Q: What is the target, and where does the binder sit?

A: It is a putative thioesterase from Pseudomonadota. A 75-residue minibinder is modelled pairing with one of its strands and covering the neighbouring helices and loops. All structures and outcomes here come from computation, not experiment.

Q: Here is the target sequence: MMTKAEAAPRDAAPKGEREAPALRSSFPHFLPITTRWSDMDVYGHVNNVVYYAYFDTVVAEYLMRTDGVNPHESAAIGLVVETRCSYFQSLTFPETVEAGLRVVKLGNTSVRYEIGIFRQGEDTASAQGYFVHVYVDRDTRRPVPLPEHLKRALAPLVV

And the starting binder: GDDYDAGDKEPVEVDYDPETDTASITLRGFSEAKMREFIARAGKARSMAELLAIAREVFTGDPDFEEVVRALREQ

Co-folded model of the target and the binder:
């Protein structure tokens, strides 16, 4: 595990903005993800970078399963423009974790997803964060309004 | 207002809350290809400092991100 002491702050966050682990009950959708041996760091814990792959995976799984990514909408593609992960407890192989997904903002061209990573049987997140897509025209790369099919697929996740 | 705005924020930001012993890492300005490159290279990192150095190298100057930010500001 990469130590938290190495993540020195640029500026201390204001105390009123302290982040608490999210509750499992606050997420409408979950994907189980099996940890992989190849993802362990030198301390035997899931490398911090791998959590971003978990975020990407649950978003992609949901969109593919619900046809949020539609061949008729293929002219618009989602670009990941920003992501954040907060680390509360380490994970290790061979755990299976659950990635909880919710939508907290639907903009004109953007979606902000929130993800919580839960160890099985635990009610508070071991890690959590957000994942931002901006939808763009495939050819011009300019932002476009979120496709209607996408918004319909995302509606059940909006909190 | 109700759409994404990166502003002038850094491509890599690290926050630490000593009262909760919680680290947070924010990554900006990337495409799917840049994210995949980051994951492949950072998976070999042996420290947070090395991971952050890789992130800064990978995410700097992404033309897809720069075009998105430019286009949103024109709206």
């Amino acid at each position: 595990m990469m130590t938290k002491a190495e993540a020195a702050p640029r500026d201390a966050a204001p105390k009123g903005e302290r982040e608490a682990p999210a509750l499992r009950s606050s997420f409408p959708h979950f994907l189980p993800i099996t940890t992989r041996w190849s993802d362990m760091d030198v301390y035997g814990h899931v490398n911090n970078v791998v959590y971003y792959a978990y975020f990407d995976t649950v978003v992609a799984e949901y969109l593919m399963r619900t046809d949020g990514v539609n061949p008729h909408e293929s002219a618009a593609i989602g670009l990941v423009v920003e992501t954040r992960c907060s680390y509360f407890q380490s994970l290790t192989f061979p755990e299976t974790v659950e990635a909880g997904l919710r939508v907290v903002k639907l903009g004109n061209t953007s979606v902000r997803y929130e993800i919580g990573i839960f160890r099985q049987g635990e009610d508070t997140a071991s890690a959590q964060g957000y994942f931002v897509h901006v939808y763009v025209d495939r050819d011009t790369r300019r932002p476009v309004p979120l496709p209607e099919h996408l918004k319909r697929a995302l509606a059940p996740l909006v909190v | 207002g109700d759409d994404y705005d990166a502003g002038d924020k850094e491509p890599v930001e690290v926050d630490y809350d000593p009262e909760t012993d919680t680290a947070s890492i924010t990554l900006r300005g990337f495409s799917e290809a840049k994210m995949r490159e980051f994951i492949a290279r950072a998976g070999k990192a042996r420290s947070m400092a090395e991971l952050l150095a890789i992130a800064r190298e990978v995410f700097t100057g992404d033309p897809d991100f720069e075009e998105v930010v430019r286009a949103l500001r024109e709206q």

Call the best binder so far the parent. Suppose someone changes its Glu10 to Trp and Ser47 to Lys. Would that be an upgrade for binding?

A: No, a large predicted downgrade, so the parent stays. Both loop residues start at the fringe, Glu10 near target Arg10 and Ser47 near target Met2 and Glu6. The variant cannot be placed reliably on the target, so there are no new contacts to explain the loss.

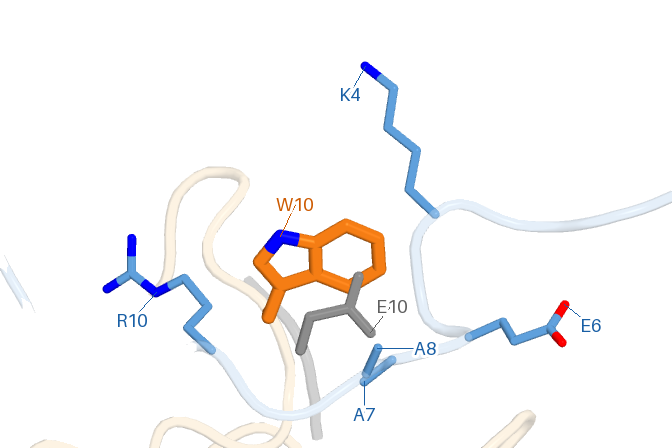
Binder Glu10 to Trp near target Glu6 and Arg10, with the old side chain gray, the new one orange and target residues blue. Only one of the repeated predictions is pictured each time, with dashes for its possible hydrogen bonds; the discussion ignores those that don't recur across predictions.

Q: Is the variant with Asp64 to Glu and Val68 to Ile going to bind worse?

A: No, it is predicted to bind better, and becomes the parent. In the binder's third helix, Glu64 keeps the salt bridge to target Arg141. Val68 rests on target Val134, whereas the larger Ile lightly brushes target Leu79, Val134, Val136, Arg141 and Pro143. Binder Leu72 also gains contact with target Thr109. Wider coverage of this mostly nonpolar patch may help, as may Glu's longer reach.

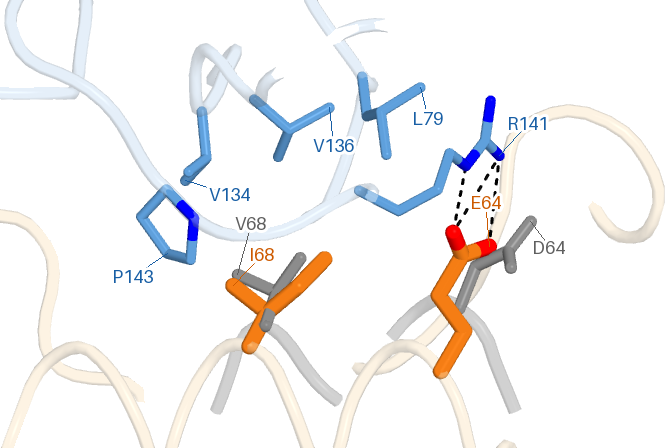
Binder Val68 to Ile and Asp64 to Glu, with target Val134, Val136 and Arg141.

Q: Indicate whether Asp17 to Thr with Leu51 to Ala raises, lowers or preserves binding.

A: Preserves it, by prediction, and the parent stays. Asp17, in the first strand, only grazes target Arg18, and Leu51, in the second helix, grazes target Asn47 to Val49. Neither replacement holds a contact, and binder Ile39 leaves target Val49, apparently at little cost.

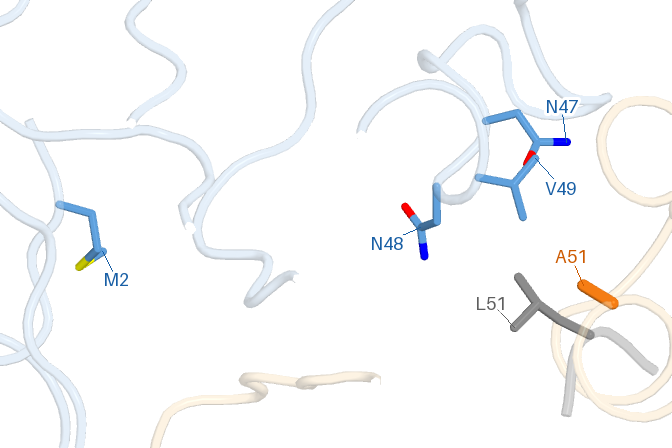
Binder Leu51 to Ala, with target Asn47, Asn48 and Val49.

Q: Does the variant with Asp3 to Glu and Ser47 to Lys enhance binding?

A: No, computed binding is essentially unaltered, and neither mutation is kept. Loop residue Asp3 hydrogen-bonds to target Asn108, Thr109 and Ser110, while Glu reaches only the first two. Binder Tyr4 loses its bond to target Ser110, perhaps offset by a new one between binder Asp2 and target Asn108. Lys47 makes no lasting contact, and its tolerance here suggests Trp10 is the trouble in the earlier pairing.

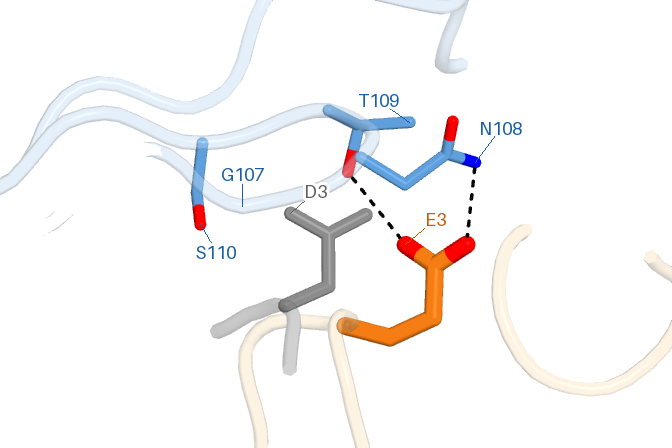
Binder Asp3 to Glu, with target Asn108, Thr109 and Ser110.

Q: Estimate whether Asp21 to Gly with Ile68 to Val improves, impairs or maintains binding.

A: It is expected to impair it, so the parent stays. Gly21 gives up the second strand's contact with target Lys4, and Val68 draws back to target Val134 alone. Binder Arg46 and Leu51 gain contacts without making up the difference. This fits a preference for Ile68, although glycine may also loosen the strand.

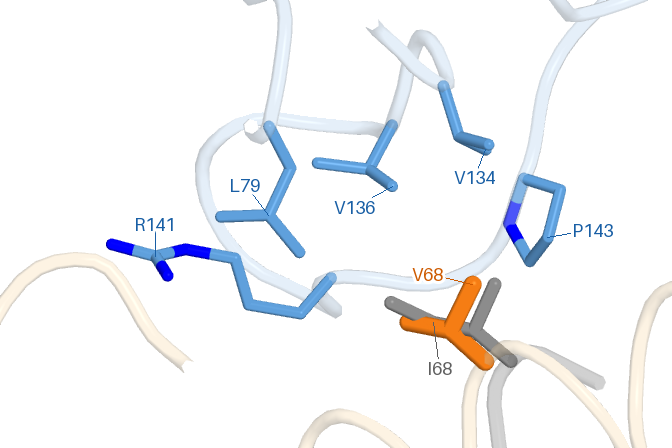
Binder Ile68 to Val, with target Leu79, Val134 and Val136.

Q: Suppose someone changes Val12 to Glu and Ser47 to Tyr. Would that be an upgrade?

A: No, a large downgrade in predicted binding, and both are dropped. Position 12 has no stable target contact either way, so a charge there may disturb the binder's own first strand. Ser47 skims target Glu6, and Tyr adds only glancing contact with target Met1 and Tyr43. Binder Arg70 also ends up near target Arg142, a possible repulsion.

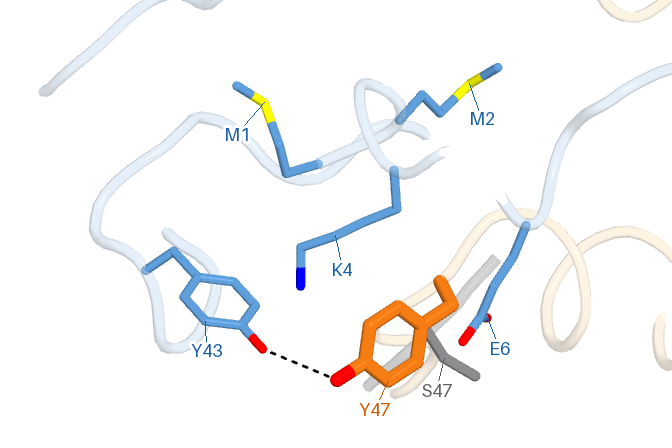
Binder Ser47 to Tyr, with target Met1, Glu6 and Tyr43.

Q: Is the variant with Val12 to Asp and Thr26 to Trp going to bind worse?

A: Yes, far worse in the model, so the parent stays. Thr26, in the second strand, lies against target Glu82 and Arg84 and hydrogen-bonds to the latter. Trp keeps only the packing against that arginine, which also loses its salt bridge to binder Asp15. Bulk may disrupt this polar network, but an acid at position 12 is again a suspect.

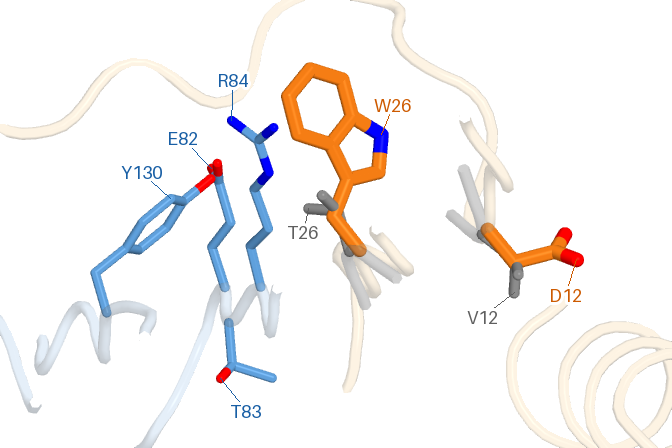
Binder Thr26 to Trp and Val12 to Asp, with target Glu82 and Arg84.

Q: Does Arg28 to Tyr with Ala71 to Gln raise, lower or preserve binding?

A: It lowers predicted binding, and neither is kept. Tyr28 still lies against target Glu82 but cannot form arginine's salt bridge. In the third helix, Gln71 keeps alanine's contact with target Pro143 and adds target Arg142. The lost charge pair is the likelier cause.

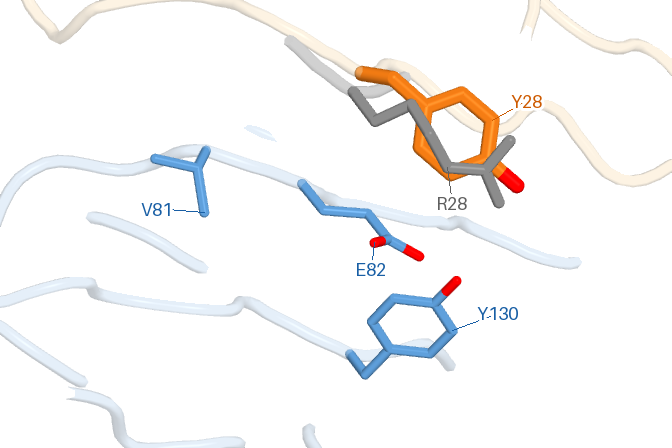
Binder Arg28 to Tyr, with target Val81, Glu82 and Tyr130.

Q: Does the variant with Ser24 to Tyr and Glu32 to Phe enhance binding?

A: No, it greatly reduces computed binding, so the parent stays. Ser24, in the second strand, hydrogen-bonds to target Arg84 and Ser86. Tyr keeps only the bond to the arginine, which loses its polar links to binder Asp15 and Thr26, suggesting crowding. In the first helix, Phe32 gives up Glu's faint contact with target Leu79 and Val80.

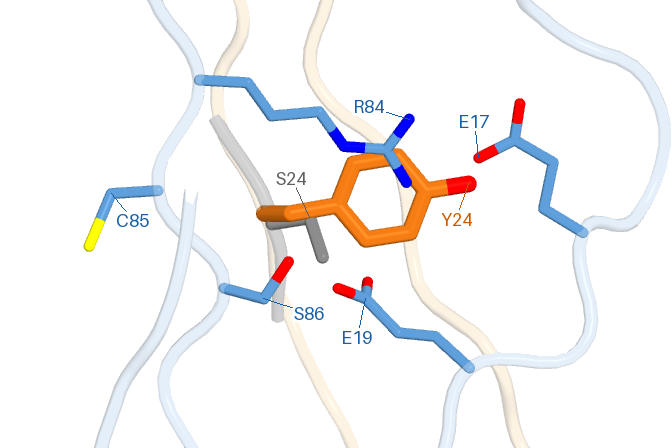
Binder Ser24 to Tyr, with target Arg84 and Ser86.

Q: Estimate whether Glu19 to Tyr with Leu27 to Trp improves, impairs or maintains binding.

A: The prediction is that it impairs it, and both are dropped. Loop position 19 only brushes target Arg18 either way. In the second strand, Trp27 keeps leucine's contacts with target Tyr52 and Thr83 and adds a hydrogen bond to that tyrosine. However, binder Phe30 loses target Val81 and Glu82, and binder Ala42 loses target Val49, so the large ring may displace its neighbours.

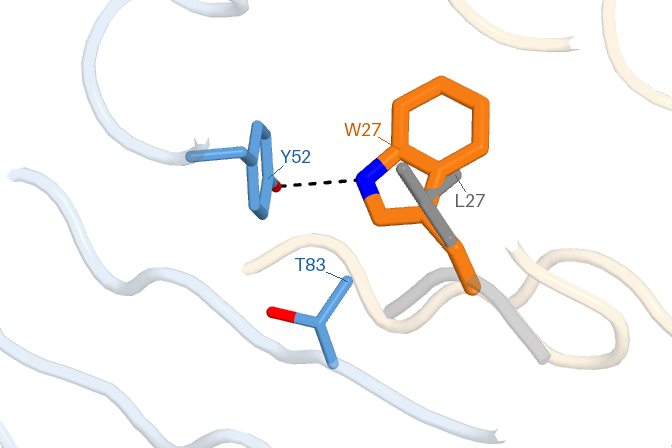
Binder Leu27 to Trp, with target Tyr52 and Thr83.

Q: Suppose someone changes Phe30 to Leu and Leu52 to Val. Would that be an upgrade?

A: Yes, a predicted upgrade, and this becomes the parent. Loop residue Leu30 keeps phenylalanine's contacts with target Val80, Val81 and Glu82 and adds target Thr83. Val52, in the second helix, newly grazes target Ala7. Binder Met35 and Phe38 now reach target Tyr52, so the smaller side chains may let the binder settle closer, though neither can be credited alone.

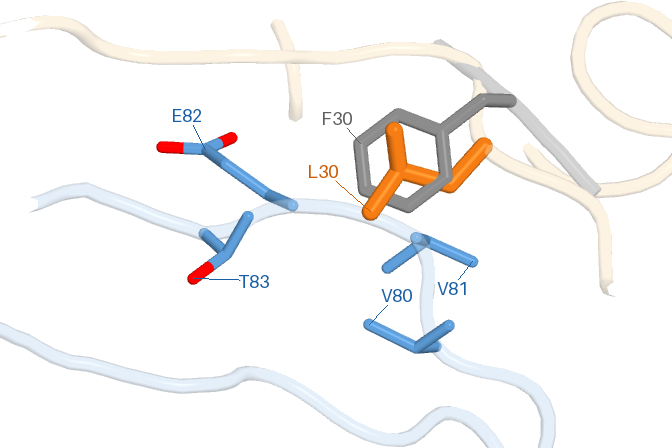
Binder Phe30 to Leu, with target Val80, Val81, Glu82 and Thr83.

Q: Is the variant with Leu27 to Tyr and Ala42 to Met going to bind worse?

A: Yes, worse by prediction, so the parent stays. Tyr27 holds target Thr83 but loses leucine's contact with target Tyr52. Met42, in the first helix, meets target Val49 as alanine does. Binder Tyr16, Asp21 and Ala23 all let go of target Lys4, hinting that the added bulk shifts the fit.

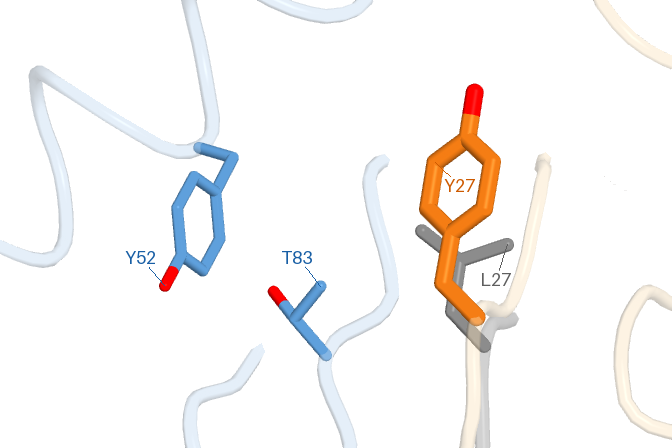
Binder Leu27 to Tyr, with target Tyr52 and Thr83.

Q: Indicate whether Asp15 to Glu with Ile39 to Glu raises, lowers or preserves binding.

A: Raises it in the model, and both are carried forward. Glu15 keeps the salt bridge to target Arg84 and also reaches target Lys15, while binder Val14, Asp17 and Thr20 gain contacts along that target loop. In the first helix, Glu39 retains target Val49 but loses target Ala53. Engaging the loop may outweigh losses elsewhere, including binder Thr26's hydrogen bond to target Arg84.

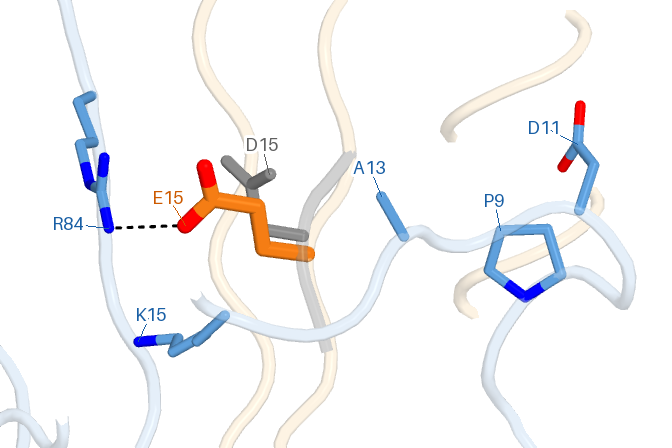
Binder Asp15 to Glu, with target Lys15 and Arg84.

Q: Does the variant with Thr22 to Ile and Gln75 to Leu enhance binding?

A: No, predicted binding is about the same, and the parent stays. Either side chain at strand position 22 leans on target Phe88. Terminal Gln75 only skims target Asn108, Thr109 and Pro143, so Leu probably sacrifices little by losing them.

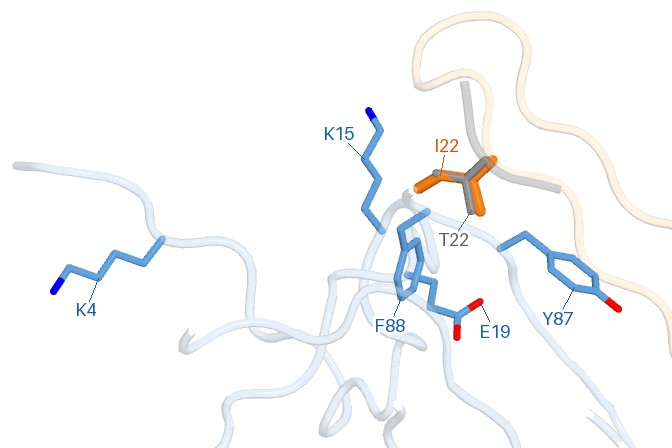
Binder Thr22 to Ile, with target Tyr87 and Phe88.

Q: Estimate whether Glu15 to Asp with Thr22 to Arg improves, impairs or maintains binding.

A: It is expected to maintain it, and neither is kept. Arg22 still meets target Phe88, and Asp15 still pairs with target Arg84. Contacts with target Pro9, Ala12 and Lys15 go, but binder Asp17 gains a salt bridge to target Arg18 and binder Thr26 regains its hydrogen bond. This cautions against crediting Glu15 alone for the earlier gain.

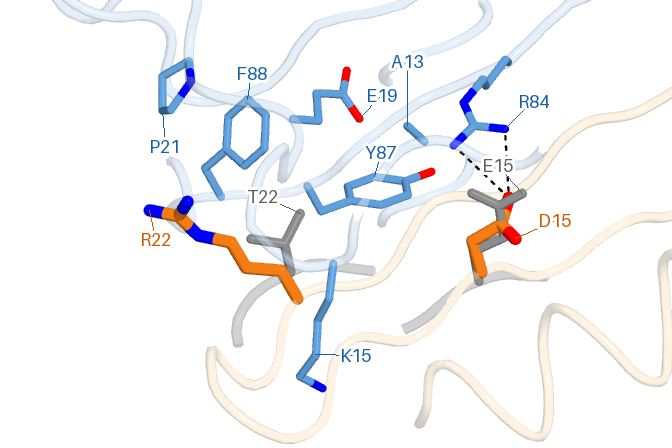
Binder Thr22 to Arg and Glu15 to Asp, with target Lys15, Arg84 and Phe88.

Q: Suppose someone changes Tyr16 to Ile and Ile25 to Lys. Would that be an upgrade?

A: No, a large predicted downgrade, so the parent stays. Tyr16 lies against target Lys4 and Ala5 and pairs its backbone with target Ala13. Ile25 pairs with target Cys85 and rests against target Tyr87. The variant has no trustworthy placement, so the cause is uncertain, but burying lysine's charge or removing the ring could each be costly.

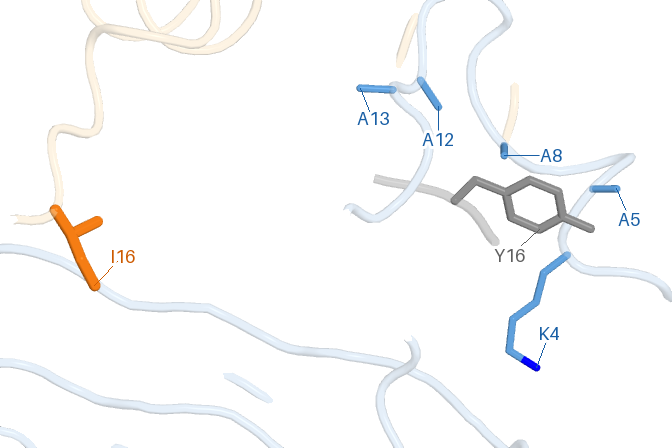
Binder Tyr16 to Ile, overlaid on the parent's pose, with target Lys4, Ala5 and Ala13.

Q: Is the variant with Ala42 to Leu and Gln75 to His going to bind worse?

A: Yes, modelled binding is worse, and both are dropped. Leu42 still touches target Val49 but loses the backbone hydrogen bond to target Asn47, while His75 loses glutamine's faint contacts. Binder Val14, Ile25 and Leu30 each shed a contact too. As with Met42, extra bulk may hold the helix away.

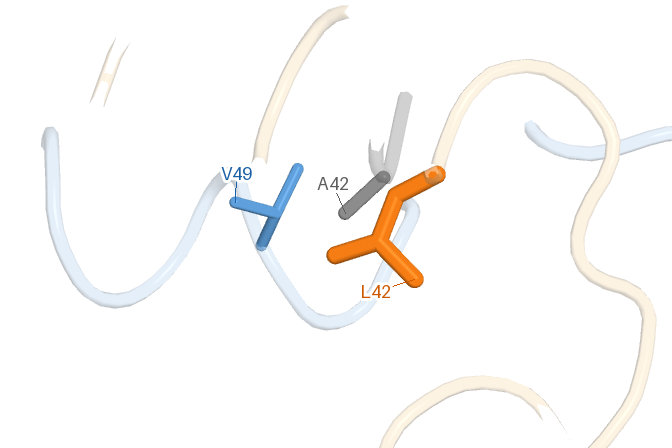
Binder Ala42 to Leu, with target Val49.

Q: Does Gly29 to Glu with Glu64 to Ile raise, lower or preserve binding?

A: It lowers computed binding, so the parent stays. Loop residue Glu29 keeps glycine's backbone bond to target Val81. Ile64 only brushes target Leu79 and Arg141, forfeiting the salt bridge. Binder Ile68 gains target Val136, but binder Phe38 leaves target Tyr52. The missing charge pair is a plausible cause, though replacing glycine may also strain the loop.

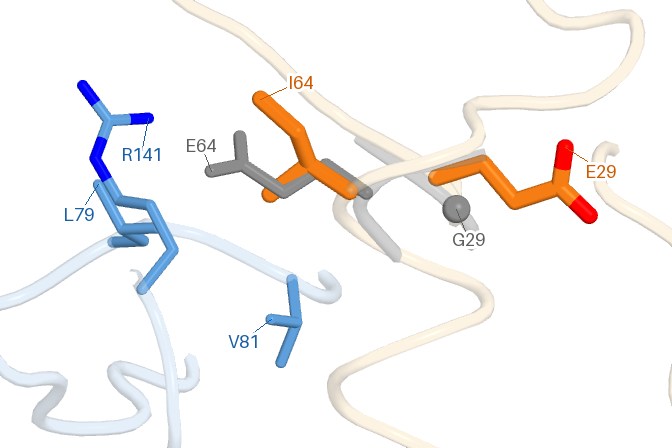
Binder Glu64 to Ile and Gly29 to Glu, with target Leu79, Val81 and Arg141.

Q: Which design comes out best overall?

A: The one carrying Asp15 to Glu, Phe30 to Leu, Ile39 to Glu, Leu52 to Val, Asp64 to Glu and Val68 to Ile. It is predicted to bind far better than the start, with a confidently modelled interface.

Its sequence is: GDDYDAGDKEPVEVEYDPETDTASITLRGLSEAKMREFEARAGKARSMAELVAIAREVFTGDPEFEEIVRALREQ

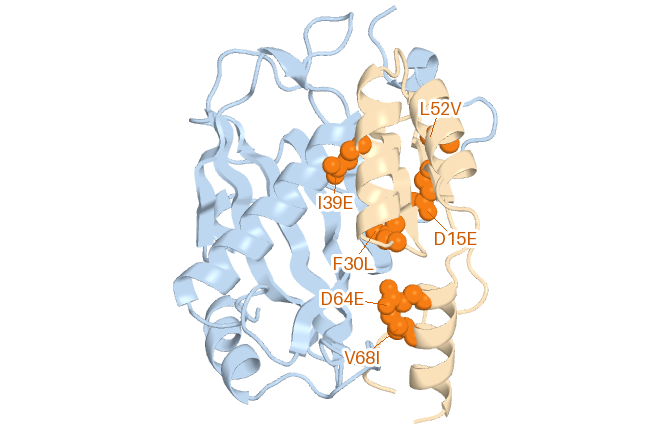
The whole final complex, with the target pale blue, the binder pale orange and side chains that differ from the start as orange spheres.

Q: What does this target want from a binder?

A: The predictions favor backbone pairing between binder residues 23 to 30 and the target strand from Val81 to Tyr87, with aliphatic Ile25, Leu27 and Leu30 supplying the packing. They favor small polar Ser24 and Thr26 beside target Arg84, and complementary charges: an acid at 15 for target Arg84, Arg28 for target Glu82 and an acid at 64 for target Arg141. Around that core, binder Asp3, Tyr4 and Tyr16 hold the flanks, small Ala42 fits against target Val49, and Ile68 covers target Val134. Binder position 22 tolerates varied side chains.

Because the mutations come in pairs, the warnings are inferences. The predictions disfavor large rings at binder positions 10, 24, 26 and 27, bulk at 42, charge at 12 or 25, and losing the salt bridges at 28 and 64.